Client: My target is a DUF4168 domain-containing protein from Flavobacteriaceae.

Its sequence is: MKKVILTIGIFMFALLSTSAQTEEKVSDAQLQKFAEAYQTVQQVNQQIQQEMVTAIEAEGITAKRFNEIYQAEMDPEVEADATEDEMVKQKAALKKIEGMQGGVQEDMQNKIKEKGLTLEQYENIGAQLQNSPELQKKLQGILMKNKTGENPMKK

My starting minibinder is: SQEDFLPIYKLMIKRSKRRLRRLQRRLLRALAAGEEGIEEAERLQTKIAETQLAIFFLKIQKQAVALPFAPDDDADDGADDADEED

Backbone model:
Amino acid sequence: MKKVILTIGIFMFALLSTSAQTEEKVSDAQLQKFAEAYQTVQQVNQQIQQEMVTAIEAEGITAKRFNEIYQAEMDPEVEADATEDEMVKQKAALKKIEGMQGGVQEDMQNKIKEKGLTLEQYENIGAQLQNSPELQKKLQGILMKNKTGENPMKK
Amino acid sequence: SQEDFLPIYKLMIKRSKRRLRRLQRRLLRALAAGEEGIEEAERLQTKIAETQLAIFFLKIQKQAVALPFAPDDDADDGADDADEED
Repeated sequence: MKKVILTIGIFMFALLSTSAQTEEKVSDAQLQKFAEAYQTVQQVNQQIQQEMVTAIEAEGITAKRFNEIYQAEMDPEVEADATEDEMVKQKAALKKIEGMQGGVQEDMQNKIKEKGLTLEQYENIGAQLQNSPELQKKLQGILMKNKTGENPMKK
Repeated sequence: SQEDFLPIYKLMIKRSKRRLRRLQRRLLRALAAGEEGIEEAERLQTKIAETQLAIFFLKIQKQAVALPFAPDDDADDGADDADEED
């Protein structure tokens, strides 16, 4: 038995993760598709965030306390003063919310593709938005127009 | 609000990047073991691919809480470095 194929999956994911470095110009049509996909991603995020809070609190720690302990881990000048019991609950809650991501990932991938974007295109457009106030203004206009389009159905 | 979840996404990315590095080191050891390491190497490659995909989507989720109305305050270029430190 040879190990020739053992790294193929890793190599492909690494290539996919880095292919967003293509700095292609974002067309108005691509930005429209991004706006629709972005709204869907926000909806999935809101759903999972509610479930995360529920899962954290089911382990016996509030979401606020969870964040305080995390911030103390990130900043040596912040002391959360977590007890051993709190650290056990923190680790259990963290493991639980990390385990929830598999279903979210599949759902997000499908919804982004349904709007006509590859994951690479979505990531690239999002990255360019962070550095382009002009592109951000265009997106904001599209999102406002999309909300108006939804409302006329009732009026 | 959604911005309240930015720290949670950053934490999960940081932990996932640490996990990825540990898996990659274990993979190198499994490959060095030759025939005896083949099953472990295959298992680790699957875990690595799953972890890379998790990091990818966590970054998309993190970006969604900042866009499109977030100012350009995402100086989180060092997030990968900070993710490594903890």

Where do they meet?

Consultant: On a helical site. Binder helix 1 lies against target Met52, Phe66 and Tyr70, while helix 2 reaches target Met108, Leu119 and Glu123. All structures and outcomes here are computed predictions, not measurements.

Client: Would swapping the start, our first incumbent, for E42F+F57N+A64I improve predicted binding?

Consultant: No, this step is a setback, with no reliable pose. Originally, binder Glu42 touches target Leu6, binder Ala64 grazes the site, and binder Phe57 nestles among target Gln105, Met108, Gln109 and Leu119. Polar asparagine probably suits that partly greasy patch poorly, though any of these helix 2 edits could contribute.

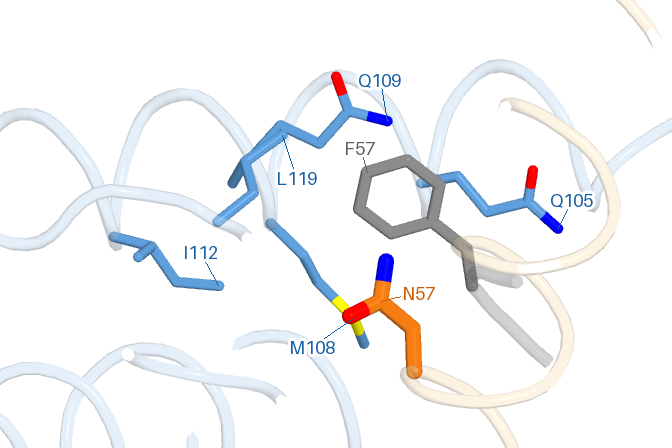
F57N near target Met108 and Leu119, with the old side chain gray, the new one orange and target residues blue. Dashes in these pictures mark polar contacts in a single prediction; the text goes by what most predictions agree on, which may be fewer bonds.

Client: Does binding survive F5K+D74N intact?

Consultant: No, it is predicted to weaken, and the pose becomes uncertain. Binder Phe5, in helix 1, covers target Gln49, Met52 and Val53, whereas Asp74 in the binder's tail has no lasting partner. Putting a charge against those hydrophobic residues is the likelier cause.

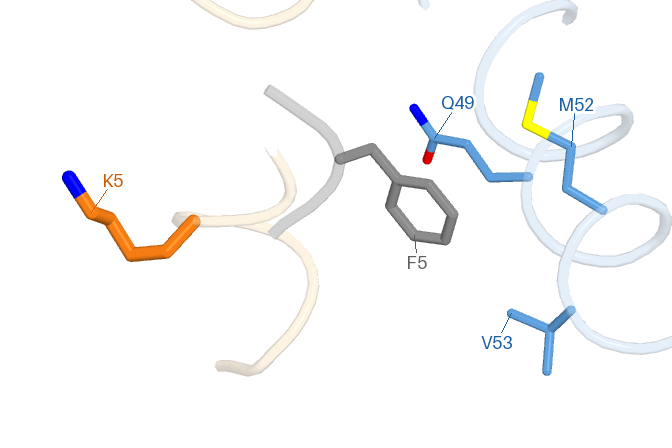
F5K, laid onto the earlier design's pose, beside target Gln49, Met52 and Val53.

Client: Describe the change in predicted affinity from I8L+R15K+L67G.

Consultant: Predicted affinity rises, making this the incumbent. In binder helix 1, Leu8 keeps isoleucine's contact with target Phe66 and adds Tyr70 and Ile97, while binder Lys15 preserves the salt bridge to target Glu98. Binder loop residue 67 largely releases target Tyr38. The pose shifts, and binder Phe5 and Gln61 gain contacts. Leucine's shape may fit better, but its share isn't isolated.

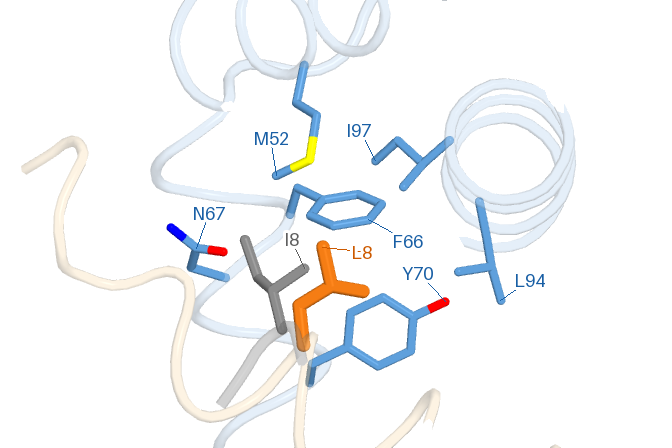
I8L among target Phe66, Tyr70 and Ile97.

Client: My colleague thinks L8V binds more poorly than the incumbent. Is that true?

Consultant: Yes, the prediction agrees. Binder Val8 still meets target Phe66 and Tyr70 but misses Ile97, and binder Phe5 loses target Asn67. Valine is shorter and less comfortable in a helix, and either could matter.

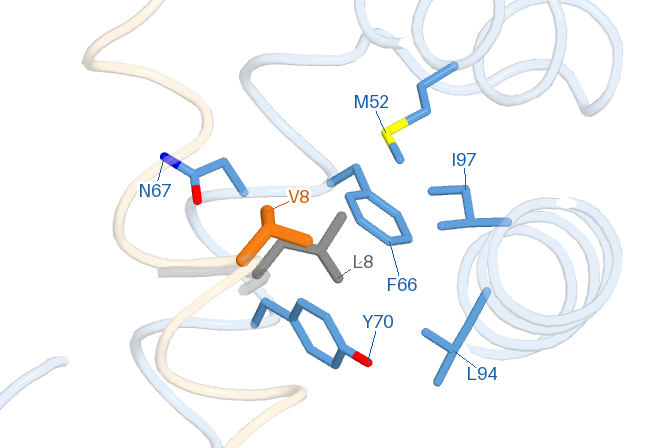
L8V among target Phe66, Tyr70 and Ile97.

Client: Could you tell me whether E85W+D86Y improves on the incumbent?

Consultant: No, predicted binding is on a par, so the incumbent stays. Whether acidic or aromatic, the tip of the binder's tail makes no sustained contact with the target.

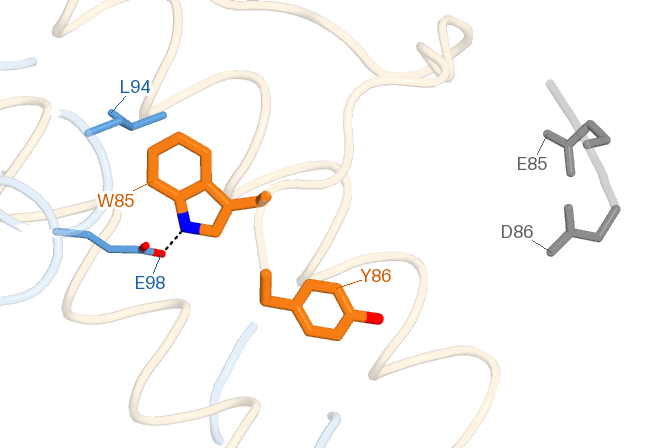
E85W+D86Y with target Leu94 and Glu98, the old binder laid onto the new pose.

Client: Would swapping the incumbent for F56R help?

Consultant: Yes, it is a predicted improvement and is carried forward. On binder helix 2, Arg56 rests against target Leu119 and Glu123 as phenylalanine does, but adds a salt bridge to Glu123. Its long stem and positive tip seem well matched to a hydrophobic residue beside an acid. Elsewhere, binder Gln61 gains a hydrogen bond to target Asn45, while binder Phe5 loses some contact.

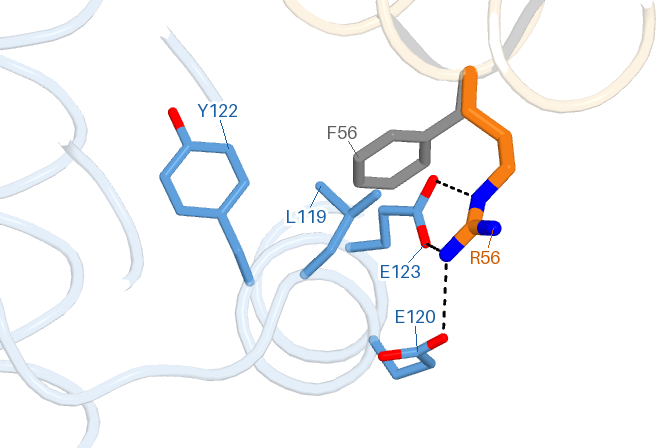
F56R beside target Leu119 and Glu123.

Client: Does binding survive P7Q+F57I intact?

Consultant: Yes, and it is predicted to improve, giving a new incumbent. Binder Ile57 retains target Gln105, Met108 and Leu119 but drops Gln109. Binder Gln7 only brushes target Gln71, which proline leans on, yet binder Leu8, Met12 and Lys14 gain contacts. Removing proline may steady helix 1, although this step cannot separate the edits.

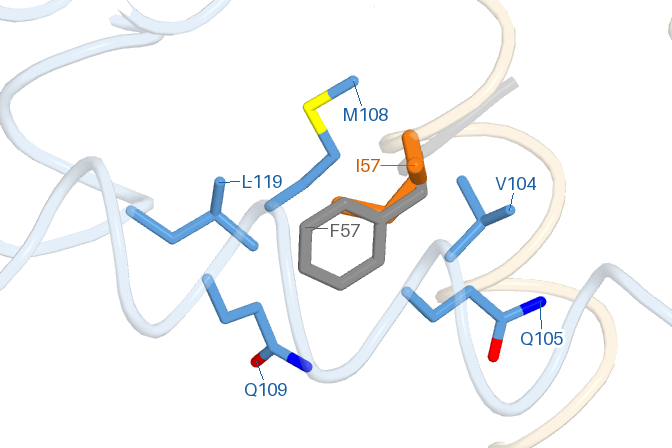
F57I among target Gln105, Met108 and Leu119.

Client: How does predicted affinity change with K14I+V65L?

Consultant: It holds steady, and neither edit is kept. Binder position 14 in helix 1 touches target Met74 either way, and position 65 in helix 2 still only skims target Asn45 and Gln49. A new backbone hydrogen bond between binder Ala64 and target Tyr38 brings no evident benefit.

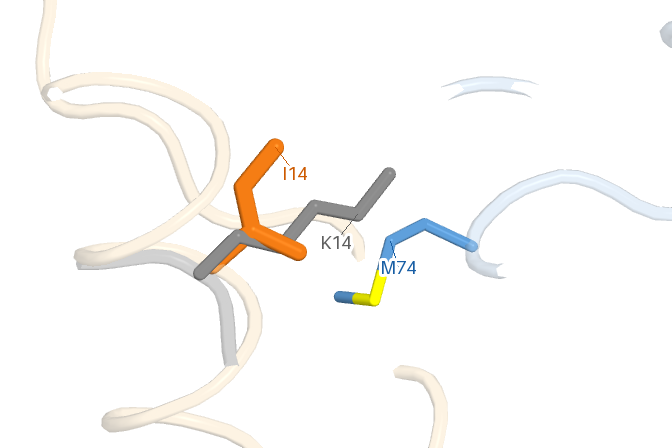
K14I beside target Met74.

Client: Is my colleague right that M12R+A64Y binds more poorly than the incumbent?

Consultant: Yes, according to the prediction. Arg12, in binder helix 1, keeps methionine's contacts with target Tyr70 and Ile97 and now hydrogen-bonds to Gln101. Binder Tyr64 gives up a backbone hydrogen bond to target Gln42, but spreads over Tyr38, Val41 and Asn45 and bonds to Tyr122. Binder Tyr9 loses its hydrogen bond to target Gln49. Partly burying a charge, or crowding by the ring, may outweigh the added contacts.

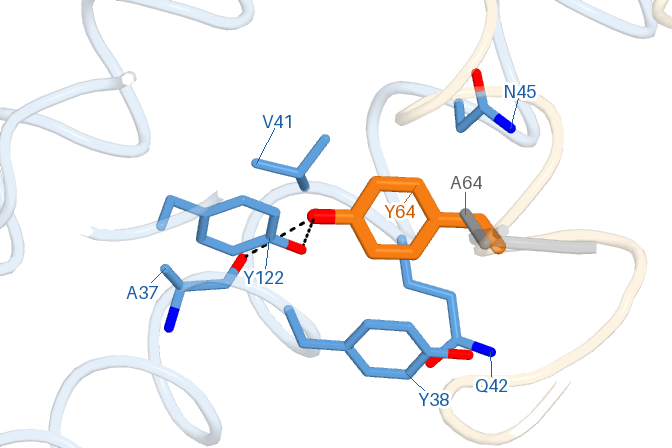
A64Y among target Tyr38, Gln42, Asn45 and Tyr122.

Client: Compared with the incumbent, does L11K+L53H improve binding?

Consultant: No, predicted binding declines. In helix 1, binder Leu11 lies against target Tyr70, Gln71 and Met74; lysine loses Gln71 and forms a salt bridge with target Glu73. In helix 2, binder His53 replaces leucine's packing against target Gln109 with a hydrogen bond and touches Gln105. These polar links may not repay the loss of hydrophobic packing.

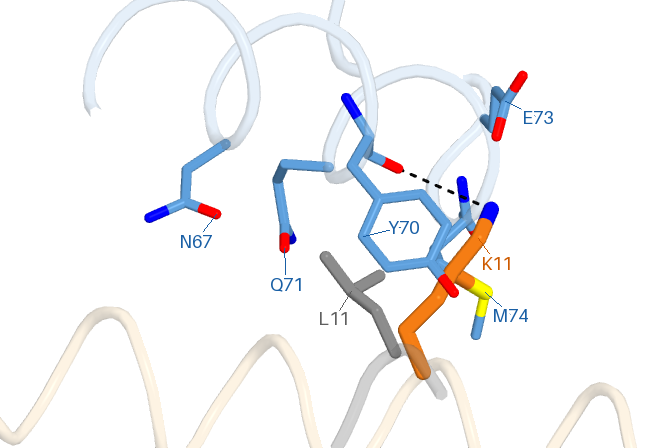
L11K near target Tyr70, Glu73 and Met74.

Client: Would trading the incumbent for K14V gain anything?

Consultant: No, it is predicted to be a lateral change, so the binder keeps Lys14. Valine loses steady contact with target Met74, and binder Leu8 and Tyr9 slip off target Met52. Those particular contacts appear dispensable.

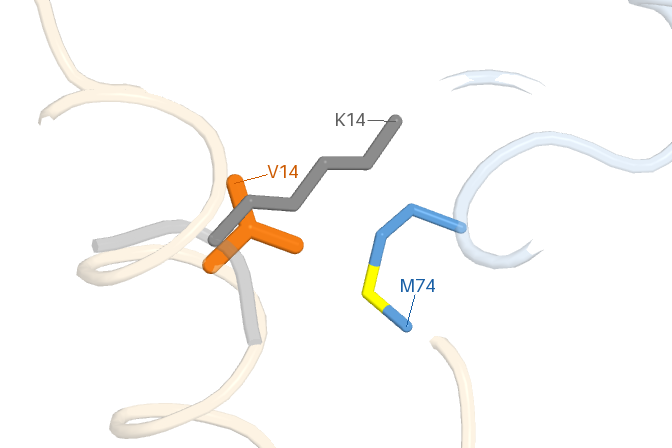
K14V with target Met74.

Client: Does binding come through D4Q+L8S+F69S intact?

Consultant: No, predicted binding weakens sharply. Binder position 4, early in helix 1, loses its backbone hydrogen bond to target Asn67. Binder Ser8 bonds to that asparagine but abandons leucine's contacts with target Met52 and Tyr70. In the binder's loop, Ser69 keeps target Gln136 but loses Leu139. Binder Phe5, Tyr9 and Met12 also shed contacts, suggesting a broad loss of hydrophobic packing that cannot be assigned to one edit.

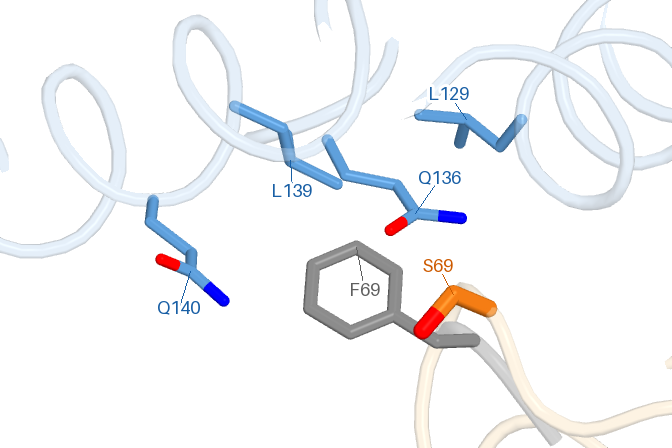
F69S near target Gln136 and Leu139.

Client: What happens to predicted affinity with K15R+A82D+E84D?

Consultant: It holds steady, and the incumbent remains. At binder position 15, arginine and lysine both lie against target Tyr70 and Met74 and pair with Glu98, so either positive residue seems to serve. The edited tail positions have no stable target partners before or after.

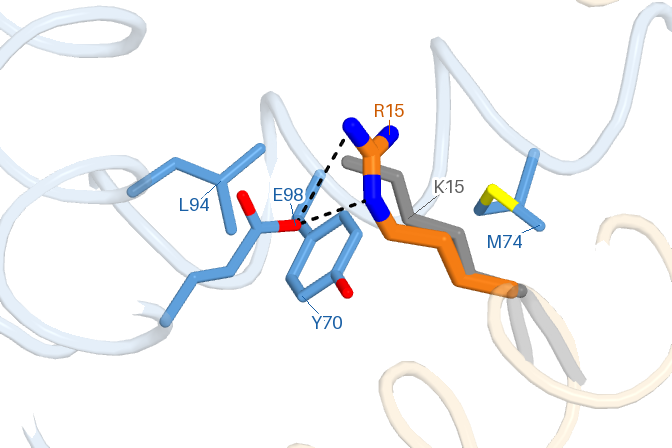
K15R near target Tyr70, Met74 and Glu98.

Client: My colleague expects K15T+R56Y to bind more poorly than the incumbent. What is your opinion?

Consultant: The prediction supports your colleague. Binder Thr15 hydrogen-bonds to target Tyr70 but loses Met74 and the salt bridge to Glu98. Binder Tyr56 leaves target Leu119 and scarcely reaches Glu123. Losing both charge pairs, along with their packing, plausibly explains the decline.

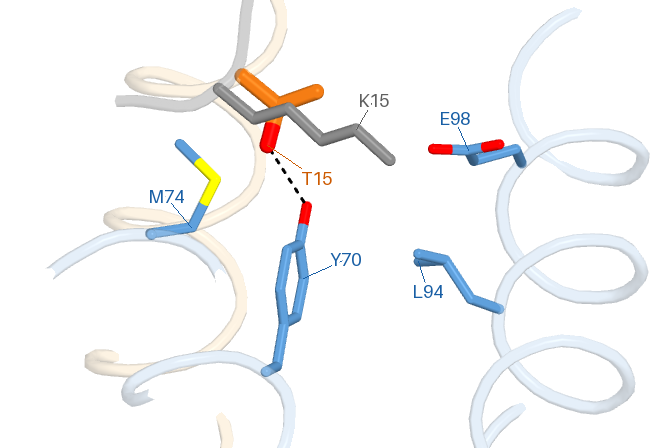
K15T near target Tyr70, Met74 and Glu98.

Client: Could you tell me if D4P+P71L binds better than the incumbent?

Consultant: No, modelled binding is on a par, and neither edit is adopted. Binder Pro4 preserves the backbone hydrogen bond to target Asn67, which apparently needs no aspartate side chain. Binder loop position 71 only grazes target Gln130 either way.

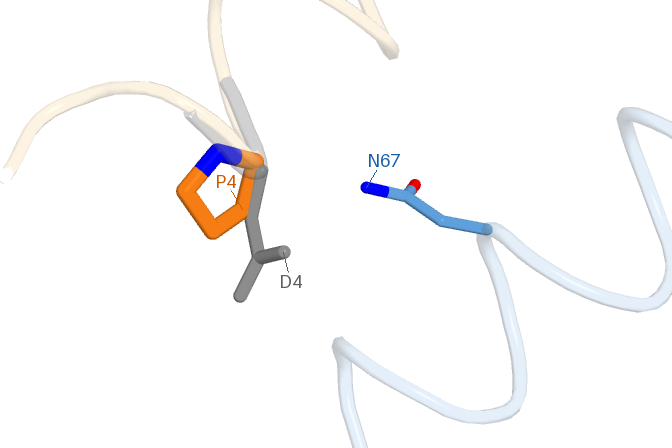
D4P beside target Asn67.

Client: Would replacing the incumbent with R56H+I57A be an improvement?

Consultant: No, it is a predicted setback. Binder His56 still touches target Leu119 and Glu123, but a hydrogen bond replaces the salt bridge. Binder Ala57 keeps only target Gln105, losing Met108 and Leu119. Mostly neutral histidine and small alanine may both cost something, despite new contacts from binder Ile60 and Gln61.

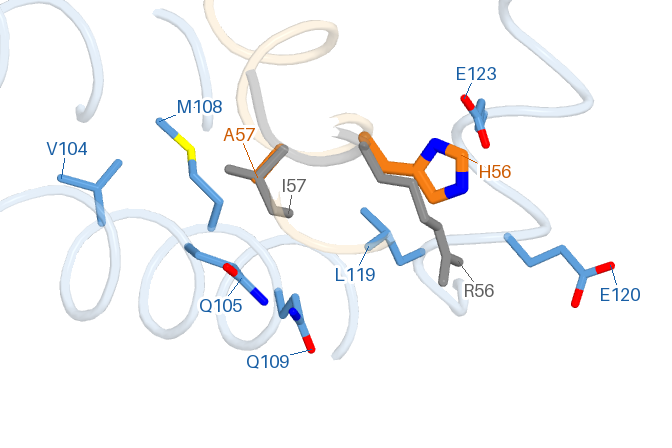
R56H+I57A near target Gln105, Met108, Leu119 and Glu123.

Client: Which design ranks best overall?

Consultant: The one carrying P7Q+I8L+R15K+F56R+F57I+L67G. It is predicted to bind far better than the start, with a confidently modelled interface.

Its sequence is: SQEDFLQLYKLMIKKSKRRLRRLQRRLLRALAAGEEGIEEAERLQTKIAETQLAIRILKIQKQAVAGPFAPDDDADDGADDADEED

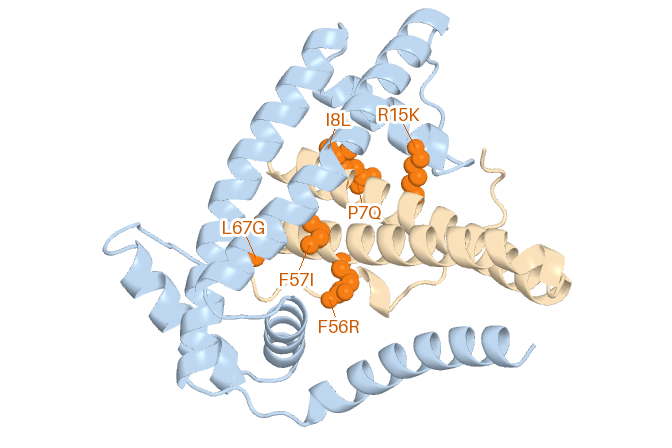
The whole final complex, with the target pale blue, the binder pale orange and side chains that differ from the start as orange spheres.

Client: So what does this target want from a binder?

Consultant: The predictions favor hydrophobic packing from both helices, with positive charges facing the target's acids. On binder helix 1, that means Phe5 against target Met52 and Val53, and binder Leu8, Leu11 and Met12 around target Tyr70. Lysine or arginine at binder position 15 pairs with target Glu98.

On helix 2, they favor arginine at 56 for target Glu123, and a substantial hydrophobic side chain such as isoleucine at 57 for target Met108 and Leu119. Binder Tyr9 and Gln61 hydrogen-bond to target Asn45, though no edit tests them, and binder Phe69 covers target Leu139.

Binder positions 14, 65 and 71 and the tail's end tolerate the substitutions tried. The predictions discourage shrinking the hydrophobic anchors, making them polar or charged, or removing the salt bridges, even when new hydrogen bonds appear. The evidence is cleanest for binder Leu8 and Arg56, where single edits isolate the effect; the other preferences rest on combined edits.